The target was YigI, a medium/long-chain acyl-CoA thioesterase from Rhodobacterales. Its binding site lay mostly on loops, with a few residues contributed by strands, and the binder was a nanobody (VHH) of 124 residues.

Target sequence: MTFKTHGDYATRARASFARQAMMTTLGAQIADVAPGQVRLTLPFNPDLTQQHGFMHAGAITSVLDTAAGFAAYTLMPEDAAVLTVELKSSLLRPAAGVRFHITGQVVKPGRTIIFTEATAMAEDGQGVHTEIARLSASMMVVQGRAFRG

Starting nanobody sequence: QVQLQESGGGLVQAGGSLRLSCATSTHLSNIMLMAWFRQAPGKEREFVAVLRVMLGLTDYANSVKNRFTISRDNAKNTVYLQMNSLKPEDTAVYYCAARTINAPPGGQYYFDNWGQGTQVTVSS

Folding the sequences together gives this model.
């Protein structure tokens, strides 16, 4: 299925991502932007661990939400903003990795609500990737407001 | 507060091996991360290897991967860096560093305790 985009969606997505202070705080970076798909990387950070040394589920969930939201954003009109309406995160395995890879993608585009999903993989010191979490989310296309992205 | 003492440095010919030791003044259970860094003259300090003490996970700089191995001996409260297939570009002062479990937040590469360093010289 080929998704429809508007203008330079990739530049808009990267610019909007750069304004999100939460992602800067977490150290998350965009690895790739494509229509209806965004890939992020997240390094291990001892400031973001839970009491057993795993990356905190909240940190992983925040990056999952962002990947899904920006995947949806790539399909939105240039004057729109993306807001999460609902998300569910399933933490399948402890977040034990030296870095993490998160892929968000659109499941169903729409004018008002876009349905998305995202997956998180942990990379160990040997380069082996293991799925640690999944997210499903509904994203709202917001227009007619002062804010964008 | 936590003291780190490196040892095992010296002069070695290219292709040779050395094992560095970092003795700690505390049980390793009080340490979240143990790491090795190195600094060559006129260059910035660079990451070499890290051990996530609680999980046993290790990671390495690309330049040393498959040649260097970080390990530990809990009974001796000591961490090691086994350096094989040494090259002249590995010449540097090697530092061990620790992030204690109670360290304040300081970012991904913040370590609250550092050793004094040990010189490693690899001749051609």
């Amino acid at each position: 299925m080929t998704f429809k985009t508007h203008g330079d969606y990739a530049t808009r997505a990267r610019a909007s991502f750069a304004r999100q202070a939460m992602m800067t705080t977490l150290g998350a970076q965009i690895a790739d932007v494509a229509p209806g798909q965004v890939r992020l990387t997240l390094p291990f950070n001892p400031d973001l661990t839970q009491q057993h040394g795993f990356m905190h589920a909240g940190a992983i969930t925040s990056v999952l939400d962002t990947a899904a939201g920006f995947a949806a954003y790539t399909l939105m009109p240039e004057d729109a903003a993306v807001l999460t309406v609902e998300l569910k995160s399933s933490l399948l395995r402890p977040a034990a990795g030296v870095r993490f890879h998160i892929t968000g993608q659109v499941v169903k585009p729409g004018r008002t609500i876009i349905f998305t999903e995202a997956t998180a993989m942990a990379e160990d010191g040997q380069g082996v990737h293991t799925e640690i979490a999944r997210l499903s989310a509904s994203m709202m296309v917001v227009q007619g407001r002062a804010f964008r992205g | 507060q936590v003291q780190l003492q490196e040892s095992g440095g010296g002069l070695v010919q290219a292709g040779g091996s050395l094992r560095l030791s970092c003795a700690t003044s505390t049980h390793l259970s009080n340490i979240m991360l143990m790491a090795w860094f190195r600094q060559a003259p006129g260059k910035e300090r660079e990451f070499v290897a890290v051990l996530r003490v609680m999980l046993g996970l290790t990671d390495y700089a690309n330049s040393v991967k498959n040649r260097f191995t970080i390990s530990r001996d809990n009974a001796k409260n000591t961490v090691y860096l086994q350096m094989n297939s040494l090259k002249p570009e590995d010449t540097a002062v090697y530092y061990c560093a620790a992030r204690t479990i109670n360290a304040p937040p300081g970012g991904q590469y913040y370590f609250d305790n550092w050793g004094q360093g040990t010189q490693v010289t690899v001749s051609s």

All structures, and all gains or losses in binding, were computed rather than measured. Residues were numbered sequentially along each chain, without an antibody numbering scheme. Each mutant was made from, and compared with, the best design up to that point, called the parent.

In the starting model, all three complementarity-determining regions (CDRs) of the binder met the target. From CDR1, M32 and L33 rested against target P46, with M32 also reaching T49. In CDR2, R52 lay against target F44 and hydrogen-bonded to the backbone of G53 and G97. Nearby, binder M54 met target H52, binder L55 met target F54, and binder L57 covered target A96 and G97. Binder D59 touched target V98 and formed a salt bridge with target R99.

The binder had its own R99, in CDR3, which lay against target P46 and paired with target D47. The same aspartate was hydrogen-bonded to the backbone of binder G106 and G107. Beside them, binder Q108 contacted target P43 and hydrogen-bonded to the backbone of F44.

The G106->V mutant, altered in CDR3, seemed from the prediction to bind the target less strongly than the parent. The glycine had made a backbone hydrogen bond to target D47, whereas the mutant could not be placed on the target with confidence. Valine retains the backbone groups needed for such a bond, but its branched side chain restricts the shapes a loop can take, and it may have disturbed the approach to the aspartate. G106 was retained.

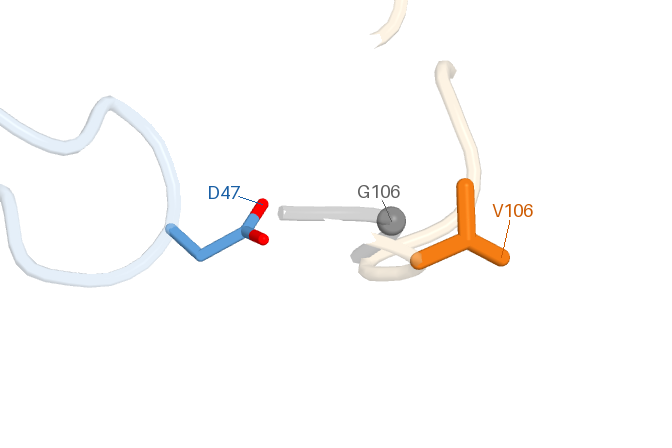
The G106->V replacement beside target D47, with the old side chain in gray, the new one in orange and the target residue in blue. Each close-up shows one of several predicted models, with close polar atoms joined by dashes; only those that persist from model to model count as bonds in the text.

The replacement Q108->R, also in CDR3, was classed as enhancing the predicted affinity. Like glutamine, arginine lay against target P43 and hydrogen-bonded to the backbone of F44, but it also reached target N45. Both side chains have a flexible stem and a polar tip, and the greater length of arginine probably let it cover more of this partly polar surface while preserving the existing interactions. This mutant became the parent.

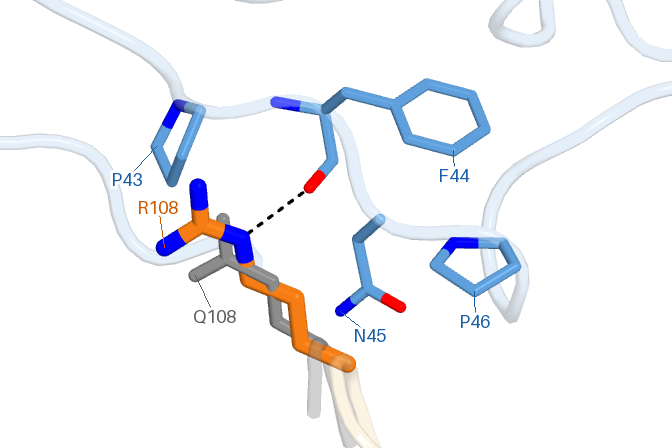
Binder position 108 in the Q108->R replacement, with target P43, F44, N45 and P46.

Carrying L57->K in CDR2, the binder formed a modelled interaction far weaker than that of the parent. In the parent, the leucine rested on target G97, and no reliable arrangement emerged for the lysine mutant. A glycine leaves the target backbone open to close packing by a nonpolar group. Lysine may have fitted that surface poorly or brought a charge to a place where shedding water was costly. The leucine stayed.

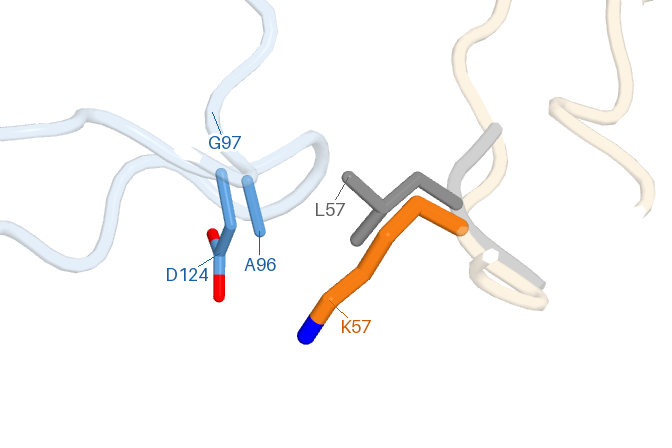
The L57->K replacement near target A96, G97 and D124.

Within the binder, the R108->M change greatly decreased the computed affinity for the target. Arginine had contacted target P43 and N45 and bonded to the backbone of F44, but the model was too uncertain to assign contacts to methionine. Although long and flexible, the methionine side chain has neither a charge nor a hydrogen-bond donor. The result suggested that the polar tip mattered as well as the reach, and R108 was kept.

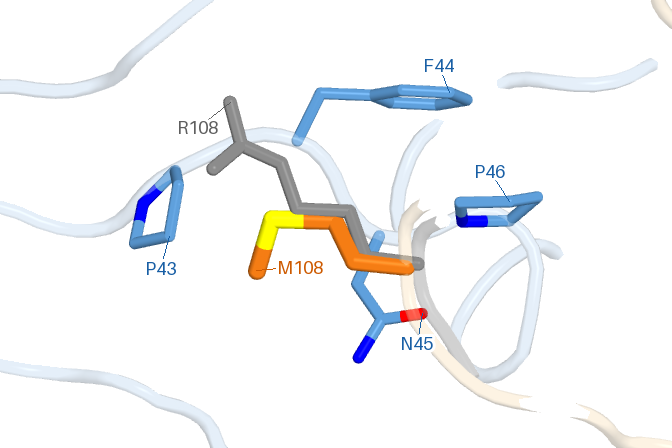
The R108->M replacement alongside target P43, F44, N45 and P46.

The binder with G107->S in CDR3 was expected to bind far less avidly than the parent. G107 had hydrogen-bonded through its backbone to target D47, and with serine there the complex had no dependable geometry. Even a small side chain can be too much where a loop lies close to its partner or needs backbone angles that favor glycine. Either circumstance could have applied here, and the mutant was set aside.

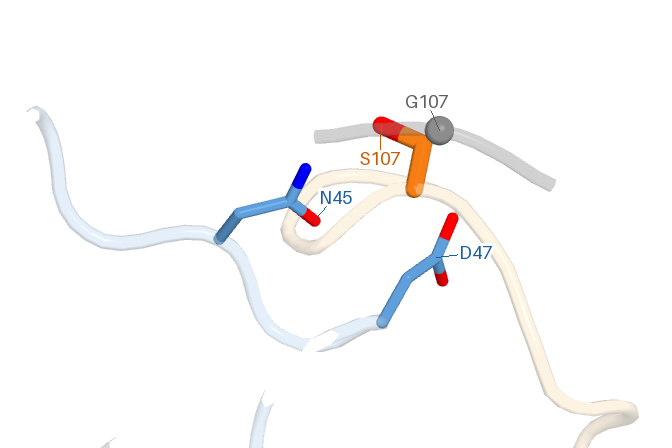
The G107->S mutant laid onto the parent's pose, with target N45 and D47.

For R99->I in the binder's CDR3, the predicted direction of binding was steeply downward. The arginine had combined packing against target P46 with a salt bridge to target D47. Isoleucine gave no trustworthy model of the complex, but a short hydrocarbon side chain cannot supply that ion pair in any orientation. Loss of the charge partner for D47 was therefore a likely cause, and the parent was unchanged.

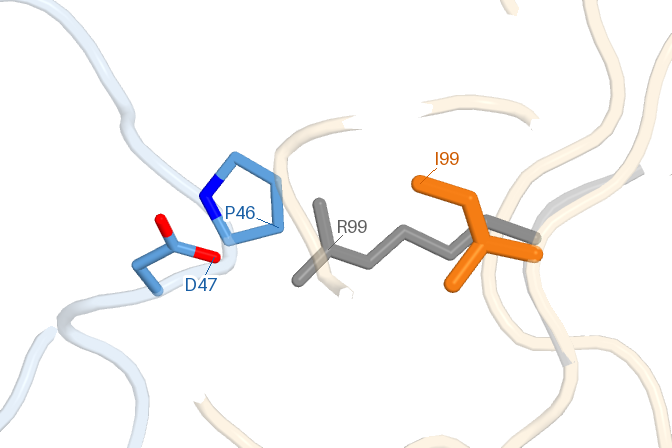
The binder's R99->I replacement superimposed on the parent's pose, beside target P46 and D47.

The L55->N mutant, altered in CDR2, appeared in the calculation to bind much less strongly than the parent. Leucine had lain against target F54, while the position of the asparagine mutant remained unresolved. The two side chains are similar in size, but an amide prefers water or hydrogen-bond partners. It was probably a poor substitute for a hydrocarbon next to phenylalanine, and it was not carried forward.

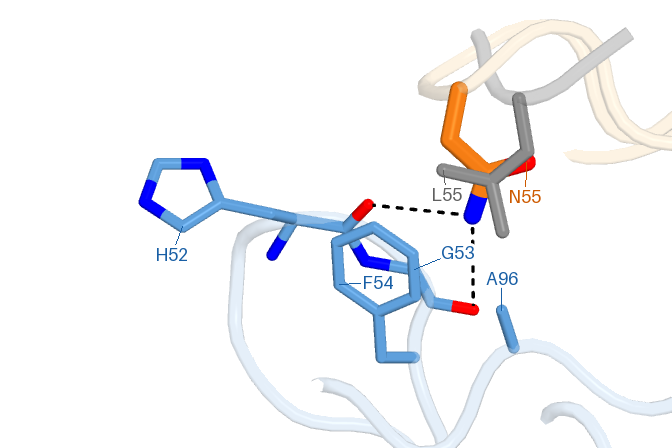
The L55->N replacement among target H52, G53, F54 and A96.

The replacement G107->I was classed as sharply reducing the predicted affinity. The parent's backbone hydrogen bond to target D47 could not be confirmed, because the mutant had no well-defined placement. A small polar residue and a larger nonpolar one had now both been very costly at this position. That pattern pointed to a need for glycine itself, through its flexibility or its small size, and G107 remained.

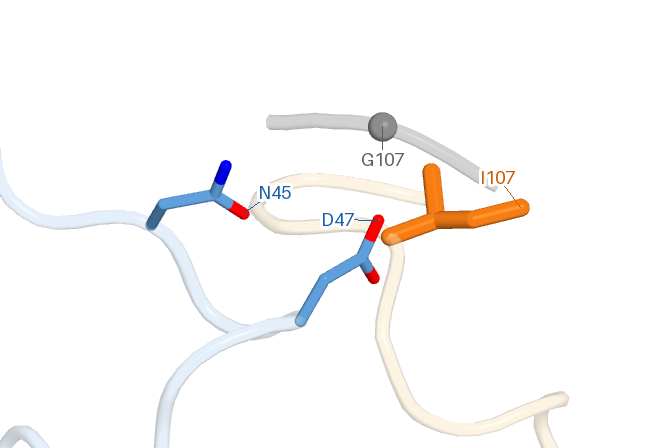
The G107->I mutant overlaid on the parent's pose, near target N45 and D47.

Carrying L55->W, the binder was predicted to interact with the target far more weakly than the parent did. The contact between leucine and target F54 gave way to a model too uncertain to interpret. Tryptophan can pack well against phenylalanine, but only if there is room for its rigid double ring. Taken with the asparagine result, this suggested that position 55 needed a side chain both nonpolar and moderate in size. The mutant was discarded.

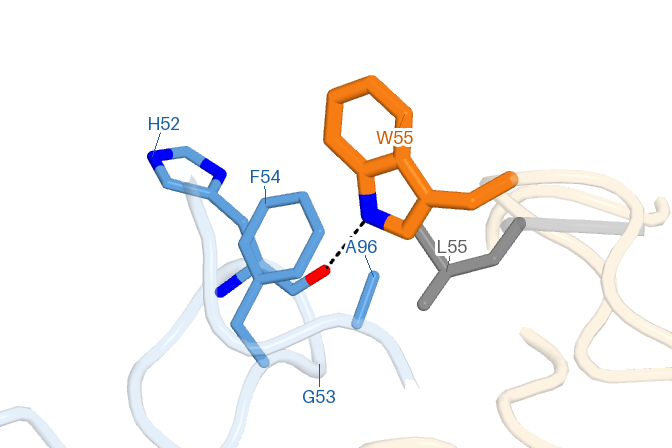
Binder position 55 in the L55->W replacement, with target H52, G53, F54 and A96.

Within CDR3, the P105->Y change caused a large fall in modelled affinity. Proline had only grazed target D47, and the tyrosine mutant could not be positioned reliably, so direct contacts did not explain the size of the loss. Proline restricts its own backbone and may have helped to shape the neighboring binder G106 and G107 for their hydrogen bonds. It was left in place.

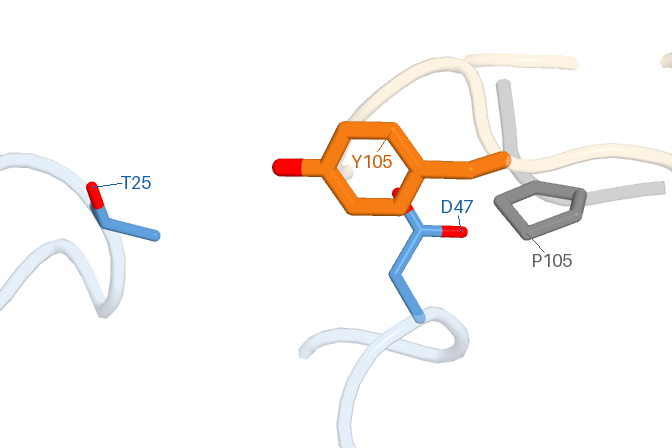
The P105->Y replacement with target T25 and D47.

The binder with R99->L was expected to hold the target much less avidly than the parent. Its arginine had met target P46 and D47, whereas no convincing bound arrangement was found with leucine. Unlike isoleucine, leucine does not branch next to the backbone, yet it too caused a large loss. The missing charge and reach thus offered a better explanation than the branching pattern, and the arginine was retained.

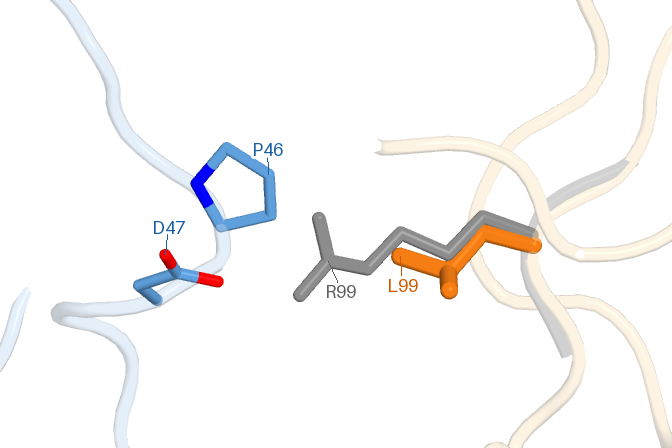
The binder's R99->L replacement laid onto the parent's pose, with target P46 and D47.

For L55->I, predicted binding moved upward. Isoleucine rested against target F54 just as leucine had, while elsewhere the salt bridge between binder D59 and target R99 was lost. The contacts alone did not account for the gain. Isoleucine preserves the size and nonpolar character of leucine, unlike tryptophan or asparagine, and its different branching may have fitted the surface more closely. The new parent carried Q108->R/L55->I.

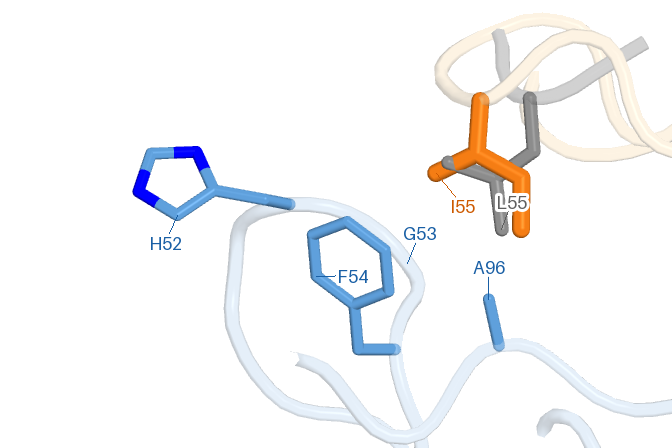
The L55->I replacement beside target H52, G53, F54 and A96.

The P105->R mutant seemed, as modelled, to bind less strongly than this parent. Arginine lay against target D47, which proline had scarcely reached, but it formed no salt bridge there. Placing a positive residue near a negative one was thus no guarantee of an ion pair. As with tyrosine, giving up the backbone restraint of proline may have cost more than the new side chain could repay, and P105 was kept.

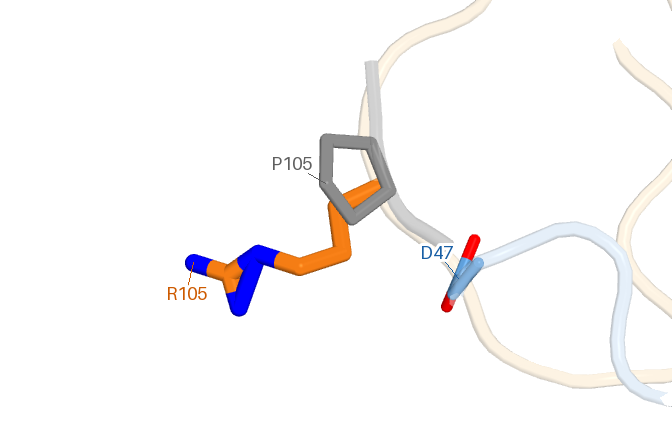
The P105->R replacement next to target D47.

The replacement R52->L in CDR2 was classed as greatly enhancing the predicted affinity. Arginine had touched target F44 and hydrogen-bonded to the backbone of G53 and G97. Leucine gave up those bonds, kept the contact with F44 and added one with target V98. Its neighbors gained contacts as well, with binder M54 and I55 meeting target G53 and binder L57 reaching target D124.

A compact hydrocarbon suits a surface formed by phenylalanine and valine. The hydrogen bonds of arginine may not have repaid the cost of drawing its charge out of water, and the smaller leucine may also have let CDR2 settle closer to the target. The parent now carried Q108->R/L55->I/R52->L.

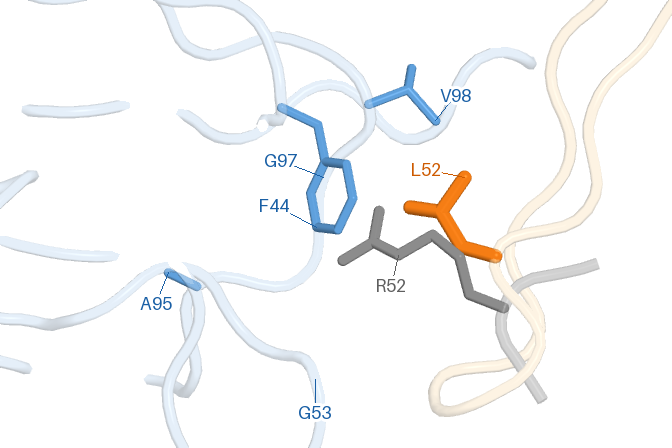
The R52->L replacement among target F44, G53, A95, G97 and V98.

Carrying R99->L on this new background, the binder formed a computed interaction far weaker than that of the parent. The parent's arginine still lay against target P46 and paired with D47, and the leucine mutant again lacked a credible placement. Better packing in CDR2 apparently could not make up for the loss of this salt bridge in CDR3, so the arginine stayed.

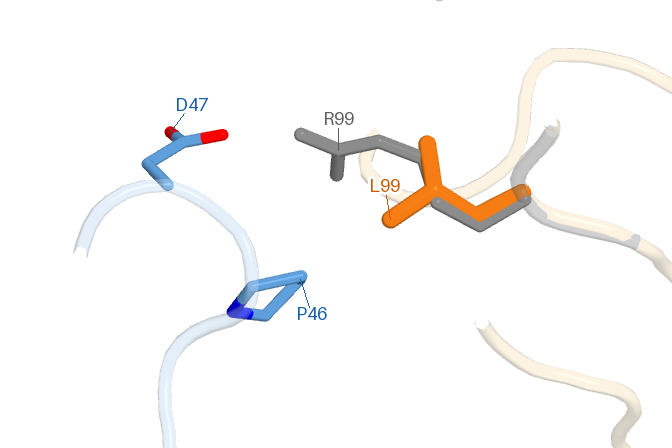
The binder's R99->L replacement overlaid on the updated parent's pose, beside target P46 and D47.

Within the binder, the R108->L change decreased the predicted affinity. In this parent, R108 touched target P43 and N45, although it no longer hydrogen-bonded to F44. Leucine kept only the contact with P43, and a hydrogen bond from binder framework residue K65 to the backbone of target G125 also disappeared. Together with the glutamine and methionine results, this suggested that position 108 was best served by length and polarity combined. The mutant was not adopted.

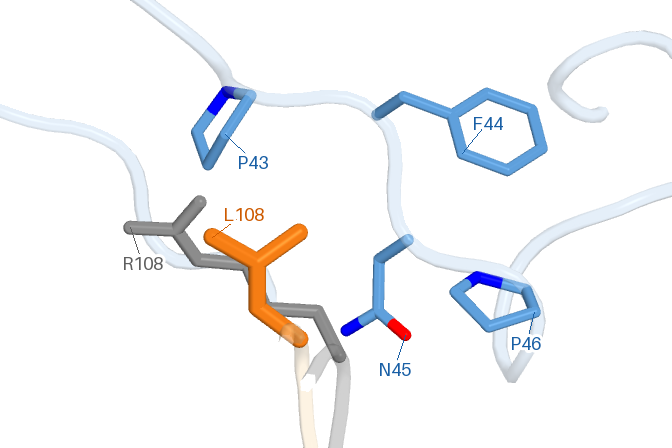
The R108->L replacement near target P43, F44, N45 and P46.

The binder with T58->I in CDR2 was expected to bind about as avidly as the parent. Threonine had made only glancing contact with target V98, D124, G125 and Q126, and isoleucine brushed only V98 and G125. Both residues branch next to the backbone and neither engaged the target closely, which probably explained why the change in polarity mattered little. The parent kept T58.

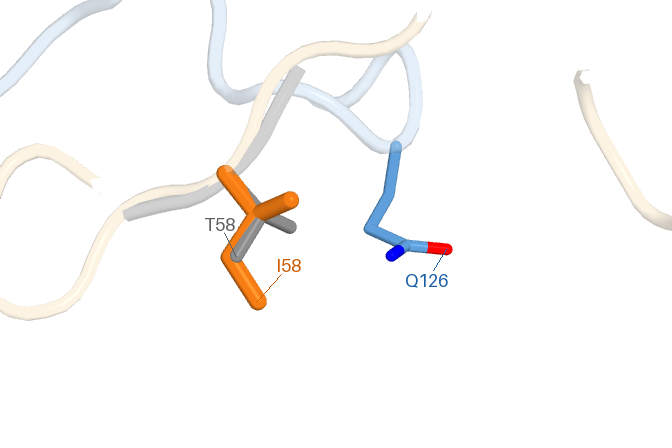
The T58->I replacement with target Q126.

The best design overall carried R52->L/L55->I/Q108->R. It was predicted to bind far more strongly than the starting nanobody, and its interface was modelled with confidence. That model included the salt bridge between binder D59 and target R99, which had been absent just after the isoleucine was introduced at position 55.

Final nanobody sequence: QVQLQESGGGLVQAGGSLRLSCATSTHLSNIMLMAWFRQAPGKEREFVAVLLVMIGLTDYANSVKNRFTISRDNAKNTVYLQMNSLKPEDTAVYYCAARTINAPPGGRYYFDNWGQGTQVTVSS

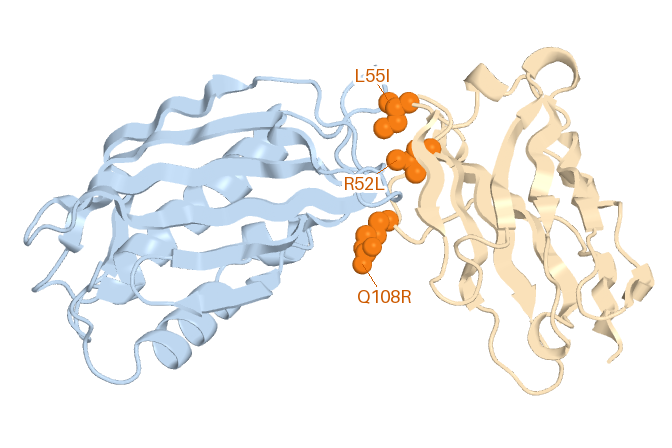
The whole final complex, with the target in pale blue, the binder in pale orange and the side chains that differ from the start as orange spheres.

Taken together, the predictions favored a binder that met one part of this target with nonpolar packing and another with charge and hydrogen bonds. In CDR2 they favored medium-sized aliphatic side chains: leucine at 52 against target F44 and V98, isoleucine at 55 against target G53, F54 and A96, and leucine at 57 against target A96, G97, V98 and D124. In CDR3 they favored arginine at 99 to pair with target D47, glycines at 106 and 107 to offer their backbone to the same aspartate, proline at 105 just ahead of them, and arginine at 108 to span target P43 and N45. Binder M32, L33, M54, D59 and K65 completed the interface, but their preferences were not tested, and position 58 accepted either threonine or isoleucine.

The predictions disfavored arginine at binder position 52, lysine at 57, and a polar amide or bulky aromatic ring at 55. They also weighed against nonpolar substitutes for the arginines at 99 and 108, and against every replacement tried in the proline and two glycines that faced target D47.